The target is a metallophosphoesterase family protein from Corynebacterium, or possibly one domain of it.

Target sequence: MSTHLAIFGDFHLGAPFCPGVQWVIDKLEGHPVDVVIFTGDLVDMRHGTAADIDAAADLFRHITTEMNLPVVMIWGNHDAAQDLASQFPDIPGVYRPRSTDAVDKLSVPGVPVDFYGINVAQRLDERDVVELFPPAEEGTAVGIFHTSLTGEWSKKPCLPATREALYAKGYDAWALGHVHAPHDFDGPVPMAWPGTGRMLFWEV

Starting minibinder sequence: QDPDFDFDGDGVIDDLLRYVSIIRYLEDNDDDYDDADIEPIFAFIRRLLYINFGLDERMSDEEVIERVYQLAEENQ

A model of the two together, with the target as the first chain:
Amino acid sequence: MSTHLAIFGDFHLGAPFCPGVQWVIDKLEGHPVDVVIFTGDLVDMRHGTAADIDAAADLFRHITTEMNLPVVMIWGNHDAAQDLASQFPDIPGVYRPRSTDAVDKLSVPGVPVDFYGINVAQRLDERDVVELFPPAEEGTAVGIFHTSLTGEWSKKPCLPATREALYAKGYDAWALGHVHAPHDFDGPVPMAWPGTGRMLFWEV
Amino acid sequence: QDPDFDFDGDGVIDDLLRYVSIIRYLEDNDDDYDDADIEPIFAFIRRLLYINFGLDERMSDEEVIERVYQLAEENQ
């Protein structure tokens, strides 16, 4: 039995290029989905307002309550720049790392996948955190990581890492955030930036 | 591996316009602007133009943006 993942990120609510909350709902209704993964940058640090934070919270409540889908998420560099973690409410059915200093194993009741994620700590986060991701155990593991990788797709450093080091963890997929342009990597398992305005649909 | 171009109900023209809007946003915010932040977006736009319209990638960056606007006008 496979688990259906819907993945989006780099949403930037408040920015003129944001696809909007209805886009998220429409995409989710069009596909089989068991878990929604959000890879960071929920509200734009330049254009986002308190009303946009409320709208983002309302979106996640809609997903967890009206659509009955759990959400697994991390905070990106735009969210860290605003200290969004302290402003965003705890929403039942939304699972997120507790700090910026550790990778959390996020387990969703009834979902046979372990999710591993860490929050970005600041706008330009140059920490090497790959060692904090534990090696895969038995079962299915998915990494969620807001990263610039080695800098070819963004010179704004965000938790730099090599693809080789991520693949070496043995996870079944890597859902990335930070880069606005959609990009899929060739490799032993799915690894991609959804980009802004694209939702990925993976089975693990 | 083929990229996933799962466009919403707005179609490919709306997606092209979104990526031009991201380029404009980055240009307007100089403290976050870098060619390495912009160039992957242009590469993605060029790929969309090729896949969906068969368009040659011999255009300058400025010509790419103008071509997106032309396509948007033609499809109003």
């Amino acid at each position: 039995m496979s688990t259906h993942l819907a993945i989006f990120g780099d949403f930037h609510l408040g920015a003129p290029f944001c696809p909007g909350v209805q886009w998220v709902i429409d995409k989710l209704e069009g596909h089989p989905v068991d878990v929604v993964i959000f890879t960071g940058d929920l509200v734009d640090m330049r254009h986002g307002t308190a009303a946009d934070i409320d709208a983002a919270a309302d979106l996640f409540r809609h997903i967890t309550t009206e659509m009955n889908l759990p959400v697994v998420m991390i905070w990106g560099n735009h969210d860290a720049a605003q200290d969004l973690a302290s402003q965003f409410p705890d929403i039942p059915g939304v699972y997120r790392p507790r700090s910026t200093d550790a990778v959390d194993k996020l387990s969703v009741p009834g979902v046979p996948v372990d999710f591993y994620g860490i929050n970005v700590a600041q706008r330009l986060d140059e920490r090497d955190v790959v060692e904090l991701f534990p090696p895969a155990e038995e079962g299915t593991a998915v990494g969620i990581f807001h990263t610039s990788l080695t800098g070819e797709w963004s010179k704004k450093p965000c938790l730099p890492a090599t693809r080789e080091a991520l693949y070496a963890k043995g996870y079944d997929a890597w859902a990335l955030g930070h880069v606005h342009a959609p990009h899929d990597f060739d490799g032993p398992v799915p690894m991609a930036w959804p980009g802004t305005g694209r939702m990925l649909f993976w089975e693990v | 591996q083929d990229p996933d171009f799962d466009f919403d109900g707005d179609g490919v023209i709306d997606d092209l316009l979104r990526y031009v809007s991201i380029i404009r946003y980055l240009e307007d915010n100089d403290d976050d602007y870098d060619d390495a932040d912009i160039e992957p977006i242009f590469a993605f736009i060029r790929r969309l133009l090729y896949i969906n319209f068969g368009l040659d990638e011999r255009m300058s960056d400025e010509e790419v943006i103008e071509r997106v606007y032309q396509l948007a006008e033609e499809n109003q």

All structures here are computer models, and every effect on binding is an estimate that has not been tested experimentally.

What does Arg18Pro do to the starting design, our first reference? The binder's Arg18, in helix 1, hydrogen-bonds to the backbone of the target's Phe17 and lies against that residue, Pro19 and Thr196.

Prediction: Computed binding goes down sharply. Proline only grazes Phe17. It lacks arginine's reach and hydrogen-bond donors, and it may also distort the helix.

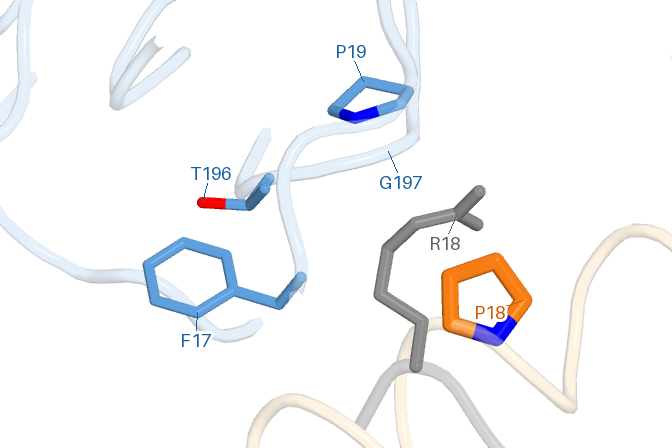
Arg18Pro near the target's Phe17, Pro19 and Thr196, with the old side chain gray, the new one orange and target residues blue. Dashes in these pictures mark polar contacts in a single prediction; the description keeps to bonds found in a majority of the models.

How does Pro3Val fare? Pro3, in the binder's N-terminal loop, just brushes the target's Asp184 and Arg198.

Prediction: The swap is predicted to boost binding, and this variant becomes the reference. Val3 settles against the target's Pro190 and Trp202, a plausible nonpolar resting place. Farther away, the backbone of binder Asp30 and Asp31 gains hydrogen bonds to target Lys155, so the benefit need not be local.

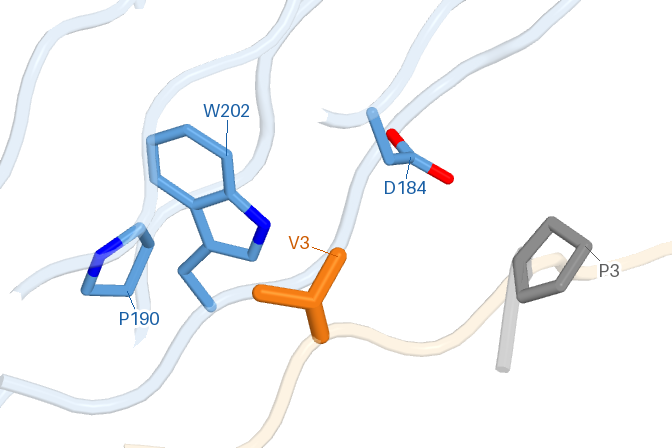
Pro3Val with the target's Asp184, Pro190 and Trp202, the old binder laid onto the new pose.

What if the reversal Val3Pro is paired with Asp15Asn? Val3 touches the target's Pro190 and Trp202, while Asp15, in helix 1, skims its Gly197.

Prediction: Computed binding stays about level, and the reference stands. Pro3 makes no lasting contact, and Asn15 skims Gly197 as before. Either the swaps offset each other, or valine's contacts matter less than they seemed to.

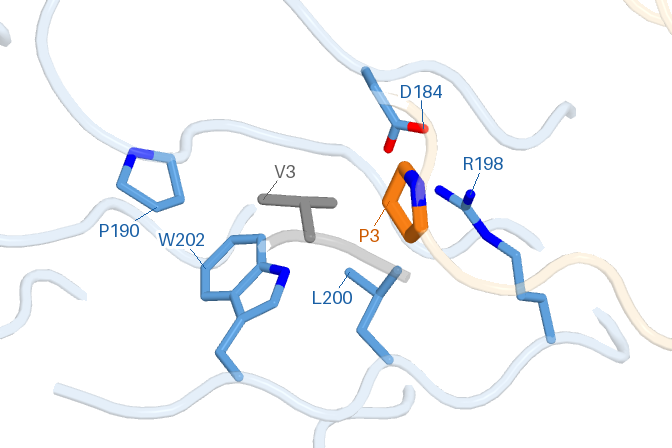
Val3Pro with the target's Pro190, Arg198 and Trp202.

What about Val3Ala alone, which trims the side chain resting on the target's Pro190 and Trp202?

Prediction: Little change in affinity is expected, and Val3 stays. Alanine only brushes the target's Arg198 and Leu200. Since giving up valine's packing has no clear cost, position 3 is unlikely to be an anchor.

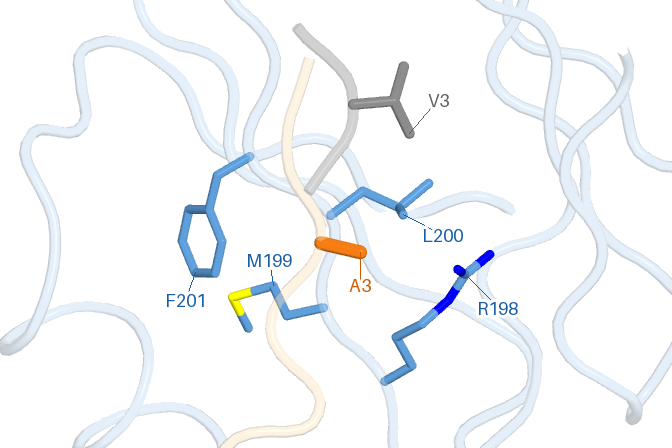
Val3Ala with the target's Arg198 and Leu200, the old binder laid onto the new pose.

What happens with Tyr25His and Asp37Ile together? Tyr25, in helix 1, sits against the target's Phe17, Arg46 and His47 and hydrogen-bonds to its Asp44. Asp37, in helix 2, touches target Ser154 and bonds to the backbone of Lys155.

Prediction: The pair is expected to reduce affinity greatly and is dropped. The model cannot place this binder reliably, so there are no new contacts to read. Histidine is shorter than tyrosine, and isoleucine's side chain cannot hydrogen-bond, so either swap could be responsible.

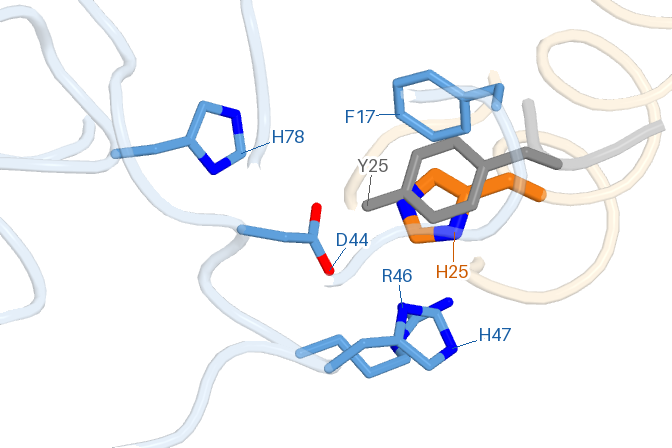
Tyr25His with the target's Phe17, Asp44, Arg46 and His47.

How do Gln1Lys and Asp34Asn play out? The binder's Gln1 rests on the target's Glu203 and Val204. Asp34, in the loop between helices 1 and 2, lies against target Lys155.

Prediction: Computed binding falls steeply, so neither is kept. The binder shifts, neither new residue holds a contact, and the bonds from its Asp30 and Asp31 to Lys155 disappear. Removing a negative charge beside a lysine is a plausible cause, though Lys1 could contribute.

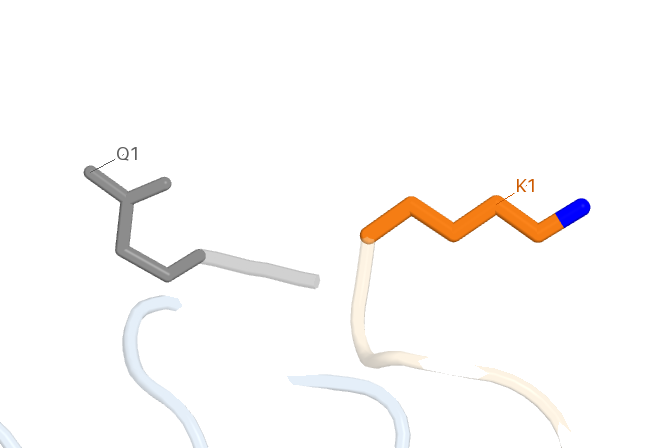
Gln1Lys, with the old binder laid onto the new pose and no target residue close enough to draw.

What comes of Asp2Gly? Asp2, in the N-terminal loop, only grazes the target's Phe201, Trp202 and Glu203.

Prediction: The swap is predicted to diminish binding and is set aside. Gly2 has no stable partner. The distant interhelix loop also rearranges, trading its backbone bonds to target Lys155 for one to Lys156. The faint contacts of Asp2 do not explain the loss.

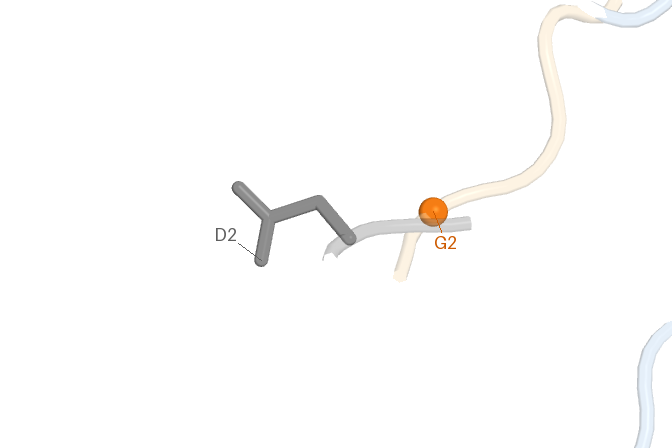
Asp2Gly, with the old binder laid onto the new pose and no target residue within drawing range.

Where does Asp37Gln lead? The aspartate touches the target's Ser154 and hydrogen-bonds to the backbone of Lys155.

Prediction: Computed binding is essentially unchanged, so the reference keeps Asp37. The longer, neutral glutamine still touches Ser154 but bonds to the backbone of target His180 instead. Exchanging one polar partner for another seems to be an even trade.

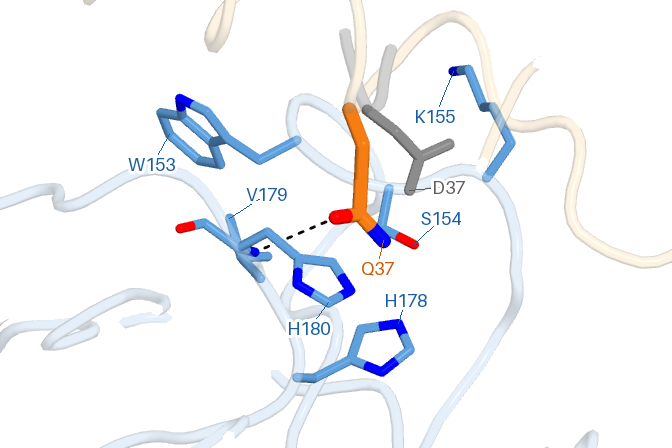
Asp37Gln with the target's Ser154, Lys155 and His180.

What is the effect of Asp31Tyr? This residue of the interhelix loop uses its backbone to hydrogen-bond to the target's Lys155.

Prediction: A large drop in affinity is expected, and Asp31 stays. Tyrosine merely brushes target Arg123, and neighboring binder Asp30 loses its own bond to Lys155. A bulky, uncharged ring probably suits this loop poorly, since it faces a patch of lysines and arginines.

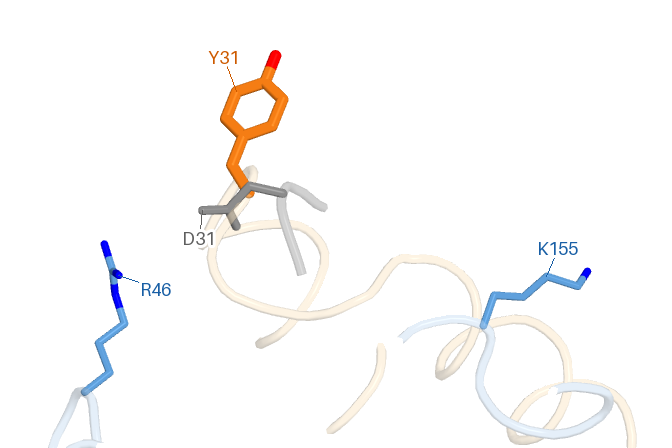
Asp31Tyr with the target's Arg46 and Lys155.

And Tyr33Thr, in the same loop? Tyr33 hydrogen-bonds to the target's His78 and leans on its His180.

Prediction: Computed binding goes down, and the swap is discarded. Thr33 makes only glancing contact with target Lys156. Threonine keeps a hydroxyl, but it is probably too short to reach the histidines that the ring could.

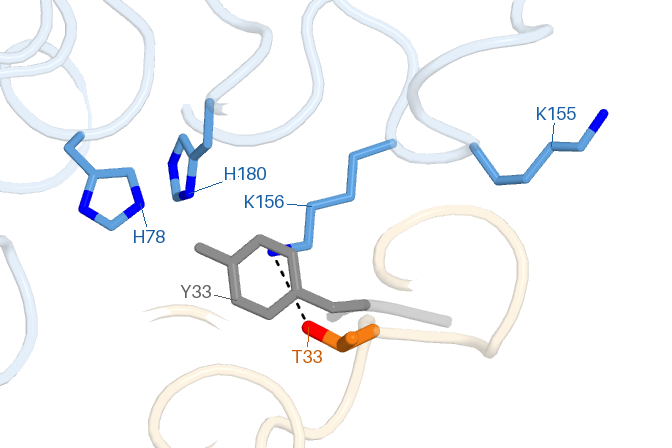
Tyr33Thr with the target's His78, Lys156 and His180.

What do Val3Leu and Asp37His do in combination? Val3 meets the target's Pro190 and Trp202, and Asp37 meets its Ser154 and the Lys155 backbone.

Prediction: Together they are predicted to diminish binding, leaving the reference as it is. Leu3 finds no regular partner. His37 touches and hydrogen-bonds to Ser154 but lacks the bond to Lys155, and binder Tyr33 loses its bond to target His78. The loss cannot be assigned to either swap alone.

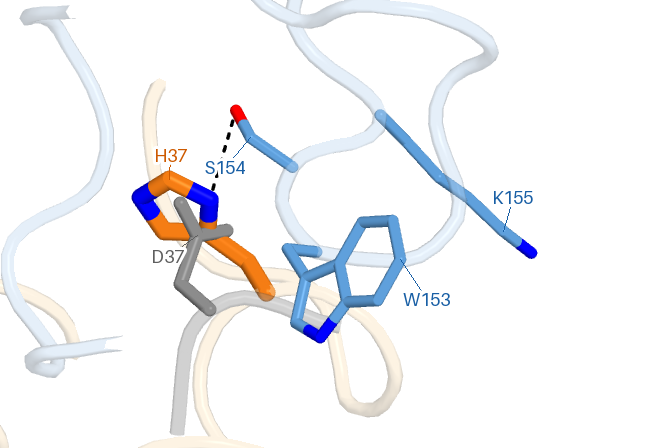
Asp37His with the target's Trp153, Ser154 and Lys155.

What does Pro40Asn bring? Pro40, in helix 2, rests against the target's Trp153.

Prediction: This swap is expected to enhance affinity, and it joins Val3 in a new reference. Asn40 keeps the Trp153 contact and adds a hydrogen bond to the backbone of target Glu152, which proline's side chain cannot make. That bond is a likely reason, and removing a proline may also ease the helix.

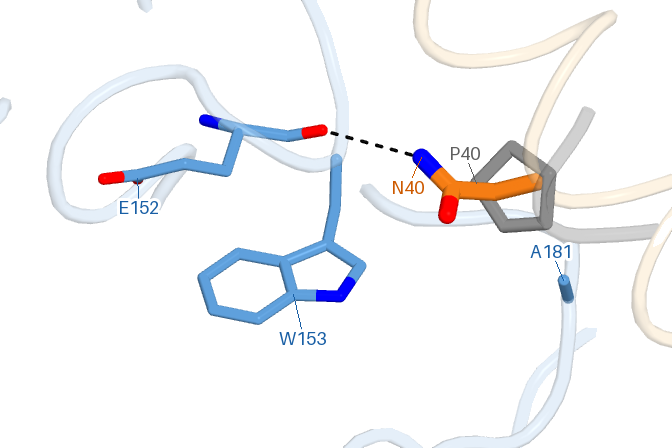
Pro40Asn with the target's Glu152 and Trp153.

How does the binder take Asp6Glu with Arg18His? Asp6, in the N-terminal loop, lightly touches the target's Lys27. Arg18 bonds to the backbone of target Phe17 and lies along Phe17, Pro19 and Thr196.

Prediction: Computed binding drops substantially, and both swaps are left behind. Glu6 holds no contact. His18 bonds to the Thr196 backbone and touches Thr196 and Gly197, but gives up Phe17 and Pro19. The resemblance to Arg18Pro suggests that arginine's reach matters, although Glu6 may share the blame.

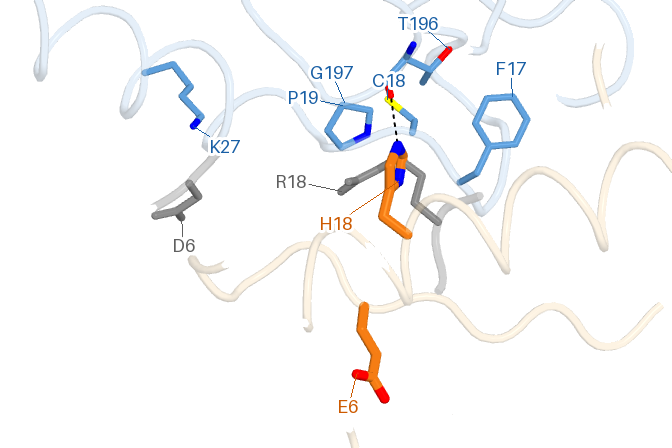
Arg18His and Asp6Glu with the target's Phe17, Pro19, Lys27 and Thr196.

How does Asp2Gly behave now that Asn40 is present? In this reference, Asp2 has no persistent contact with the target.

Prediction: This time computed binding hardly moves, and Asp2 is retained. Glycine makes no contact either. The earlier penalty may have depended on the surrounding design, and it gives little support to a specific role for this side chain.

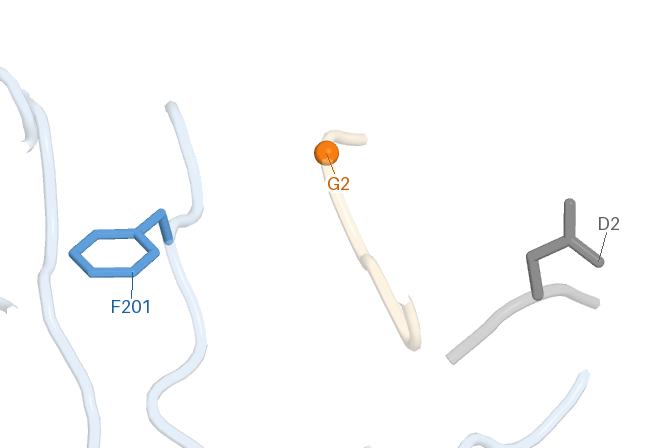
Asp2Gly with the target's Phe201, the old binder laid onto the new pose.

What happens when Asp37Gln is combined with Phe44Tyr, both in helix 2? Asp37 now touches and hydrogen-bonds to the target's His180, while Phe44 sits on its Pro182.

Prediction: Computed binding goes up, and both swaps enter the reference. Gln37 bonds to the backbones of target His178 and His180, touches Ser154 and forms a backbone-to-backbone bond with Trp153. Tyr44 stays on Pro182. Glutamine's amide can donate hydrogen bonds, which may suit this exposed backbone. However, it made no clear difference on the earlier reference and Tyr44 is untested alone, so the credit belongs to the pair.

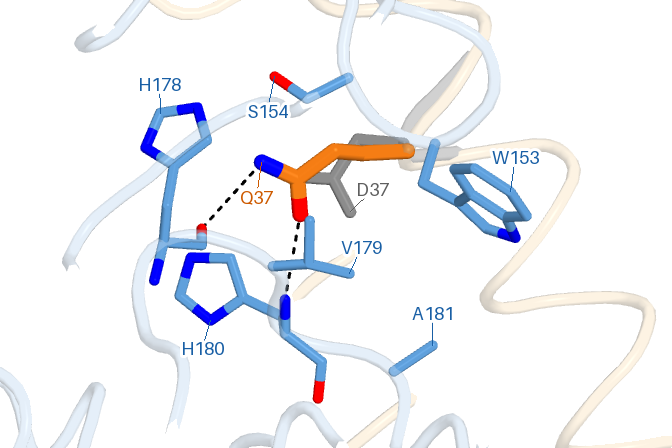
Asp37Gln with the target's Trp153, Ser154, His178 and His180.

Does the charge reversal Asp2Arg matter? In the current model, the binder's Asp2 lies near the target's Asp184, which is also negative.

Prediction: Affinity is expected to stay much the same, so the reference holds. Arg2 only skims target Glu203. Removing the apparent repulsion achieves little, perhaps because this end of the binder is loosely placed.

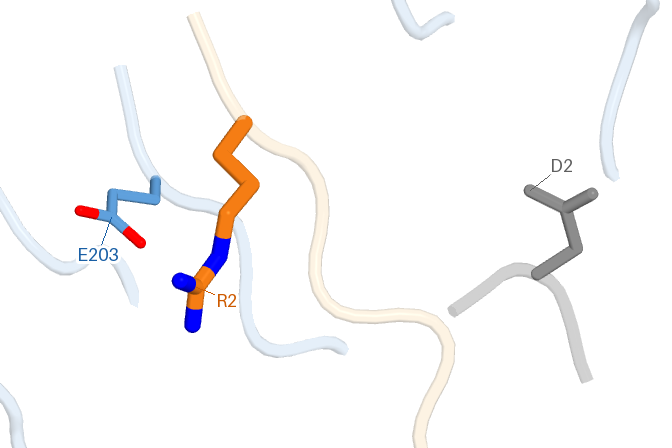
Asp2Arg with the target's Glu203, the old binder laid onto the new pose.

What follows from Tyr19His? Tyr19, in helix 1, lies against the target's Pro182 and hydrogen-bonds to the backbone of its Thr196.

Prediction: There is no clear shift in computed binding, and Tyr19 remains. His19 gives up those contacts and bonds to the backbone of target His180. The smaller polar ring seems to compensate by finding a different partner.

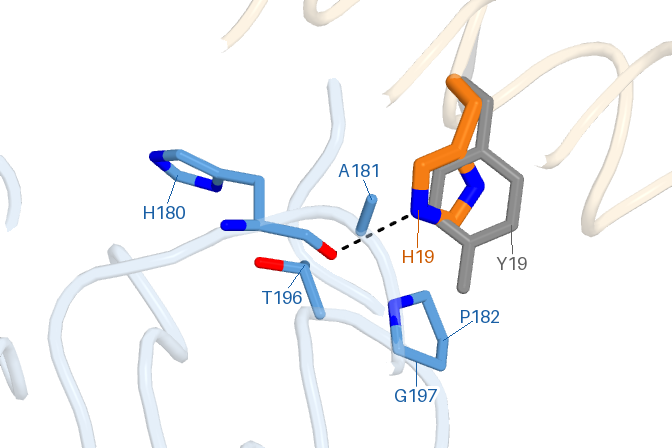
Tyr19His with the target's His180, Pro182 and Thr196.

What about Ser21Tyr alongside Asp34Asn? Ser21, in helix 1, grazes the target's Pro16 and Phe17. Asp34 now nestles against target Ser154, Lys155 and Lys156, hydrogen-bonding to Ser154 and the Lys155 backbone.

Prediction: The variant is predicted to diminish binding severely and is not adopted. Tyr21 makes fuller contact with Pro16 and Phe17, but Asn34 comes away from the target. Binder Asp31 trades its backbone bonds to target Arg123 and Lys156 for salt bridges. Both variants carrying Asp34Asn lose heavily, which points to the missing charge, though the swap is never tested alone.

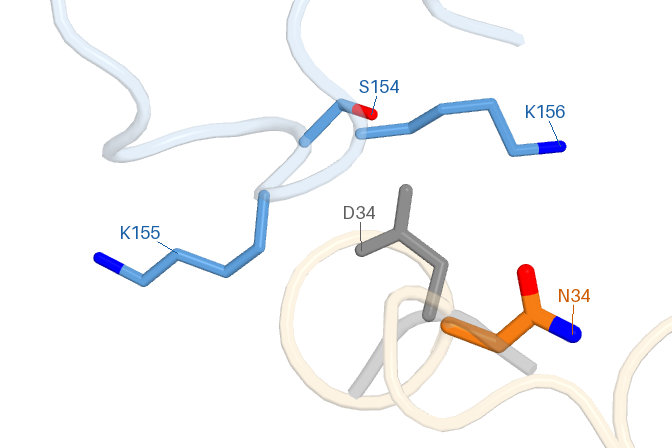
Asp34Asn with the target's Ser154, Lys155 and Lys156.

The best design overall carries Pro3Val, Asp37Gln, Pro40Asn and Phe44Tyr. It is predicted to bind far better than the starting design, and its interface is modeled with confidence.

Final sequence: QDVDFDFDGDGVIDDLLRYVSIIRYLEDNDDDYDDAQIENIFAYIRRLLYINFGLDERMSDEEVIERVYQLAEENQ

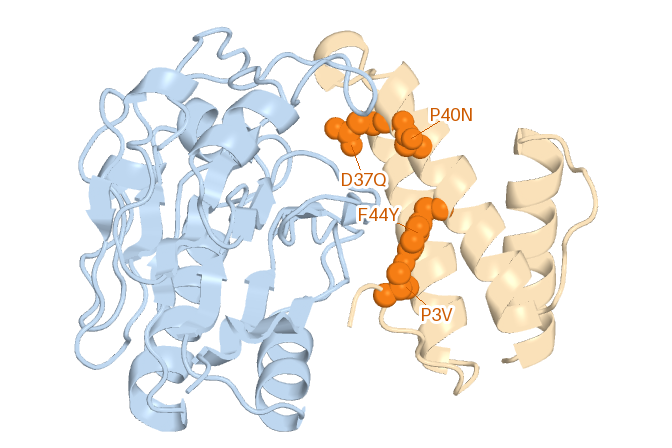
The final complex, with the target pale blue, the binder pale orange and the side chains that differ from the start as orange spheres.

So what does this target want from a binder? Along helix 1, the predictions favor a long hydrogen-bond donor at position 18, with arginine reaching the target's Phe17 and Pro19. Ile22 supplies nonpolar contact with target Phe17, His180 and Thr196, though it was never varied. Tyr25 spans target Phe17, Asp44, Arg46 and His47 and looks worth keeping, on the evidence of a double swap. Position 19 accepts tyrosine or histidine.

Between the helices, the predictions favor an acidic loop facing the target's Arg46, Arg123, Lys155 and Lys156. Binder Asp28 and Asp32 form salt bridges with Arg46, Asp31 and Asp34 appear important, and position 33 prefers tyrosine to threonine. On helix 2, the favored combination is amides at 37 and 40, bonding to target backbone at His178, His180 and Glu152, with Tyr44 on target Pro182.

The models argue against proline or histidine at 18, a bulky ring at 31 and a short side chain at 33. Neutralizing Asp34 also looks risky, although that warning, like the one about His18, rests on paired swaps. The binder's N-terminal residues give inconsistent results, and even Val3 is absent from the final model's main contacts, so the predictions favor building around the two helices and the loop that joins them.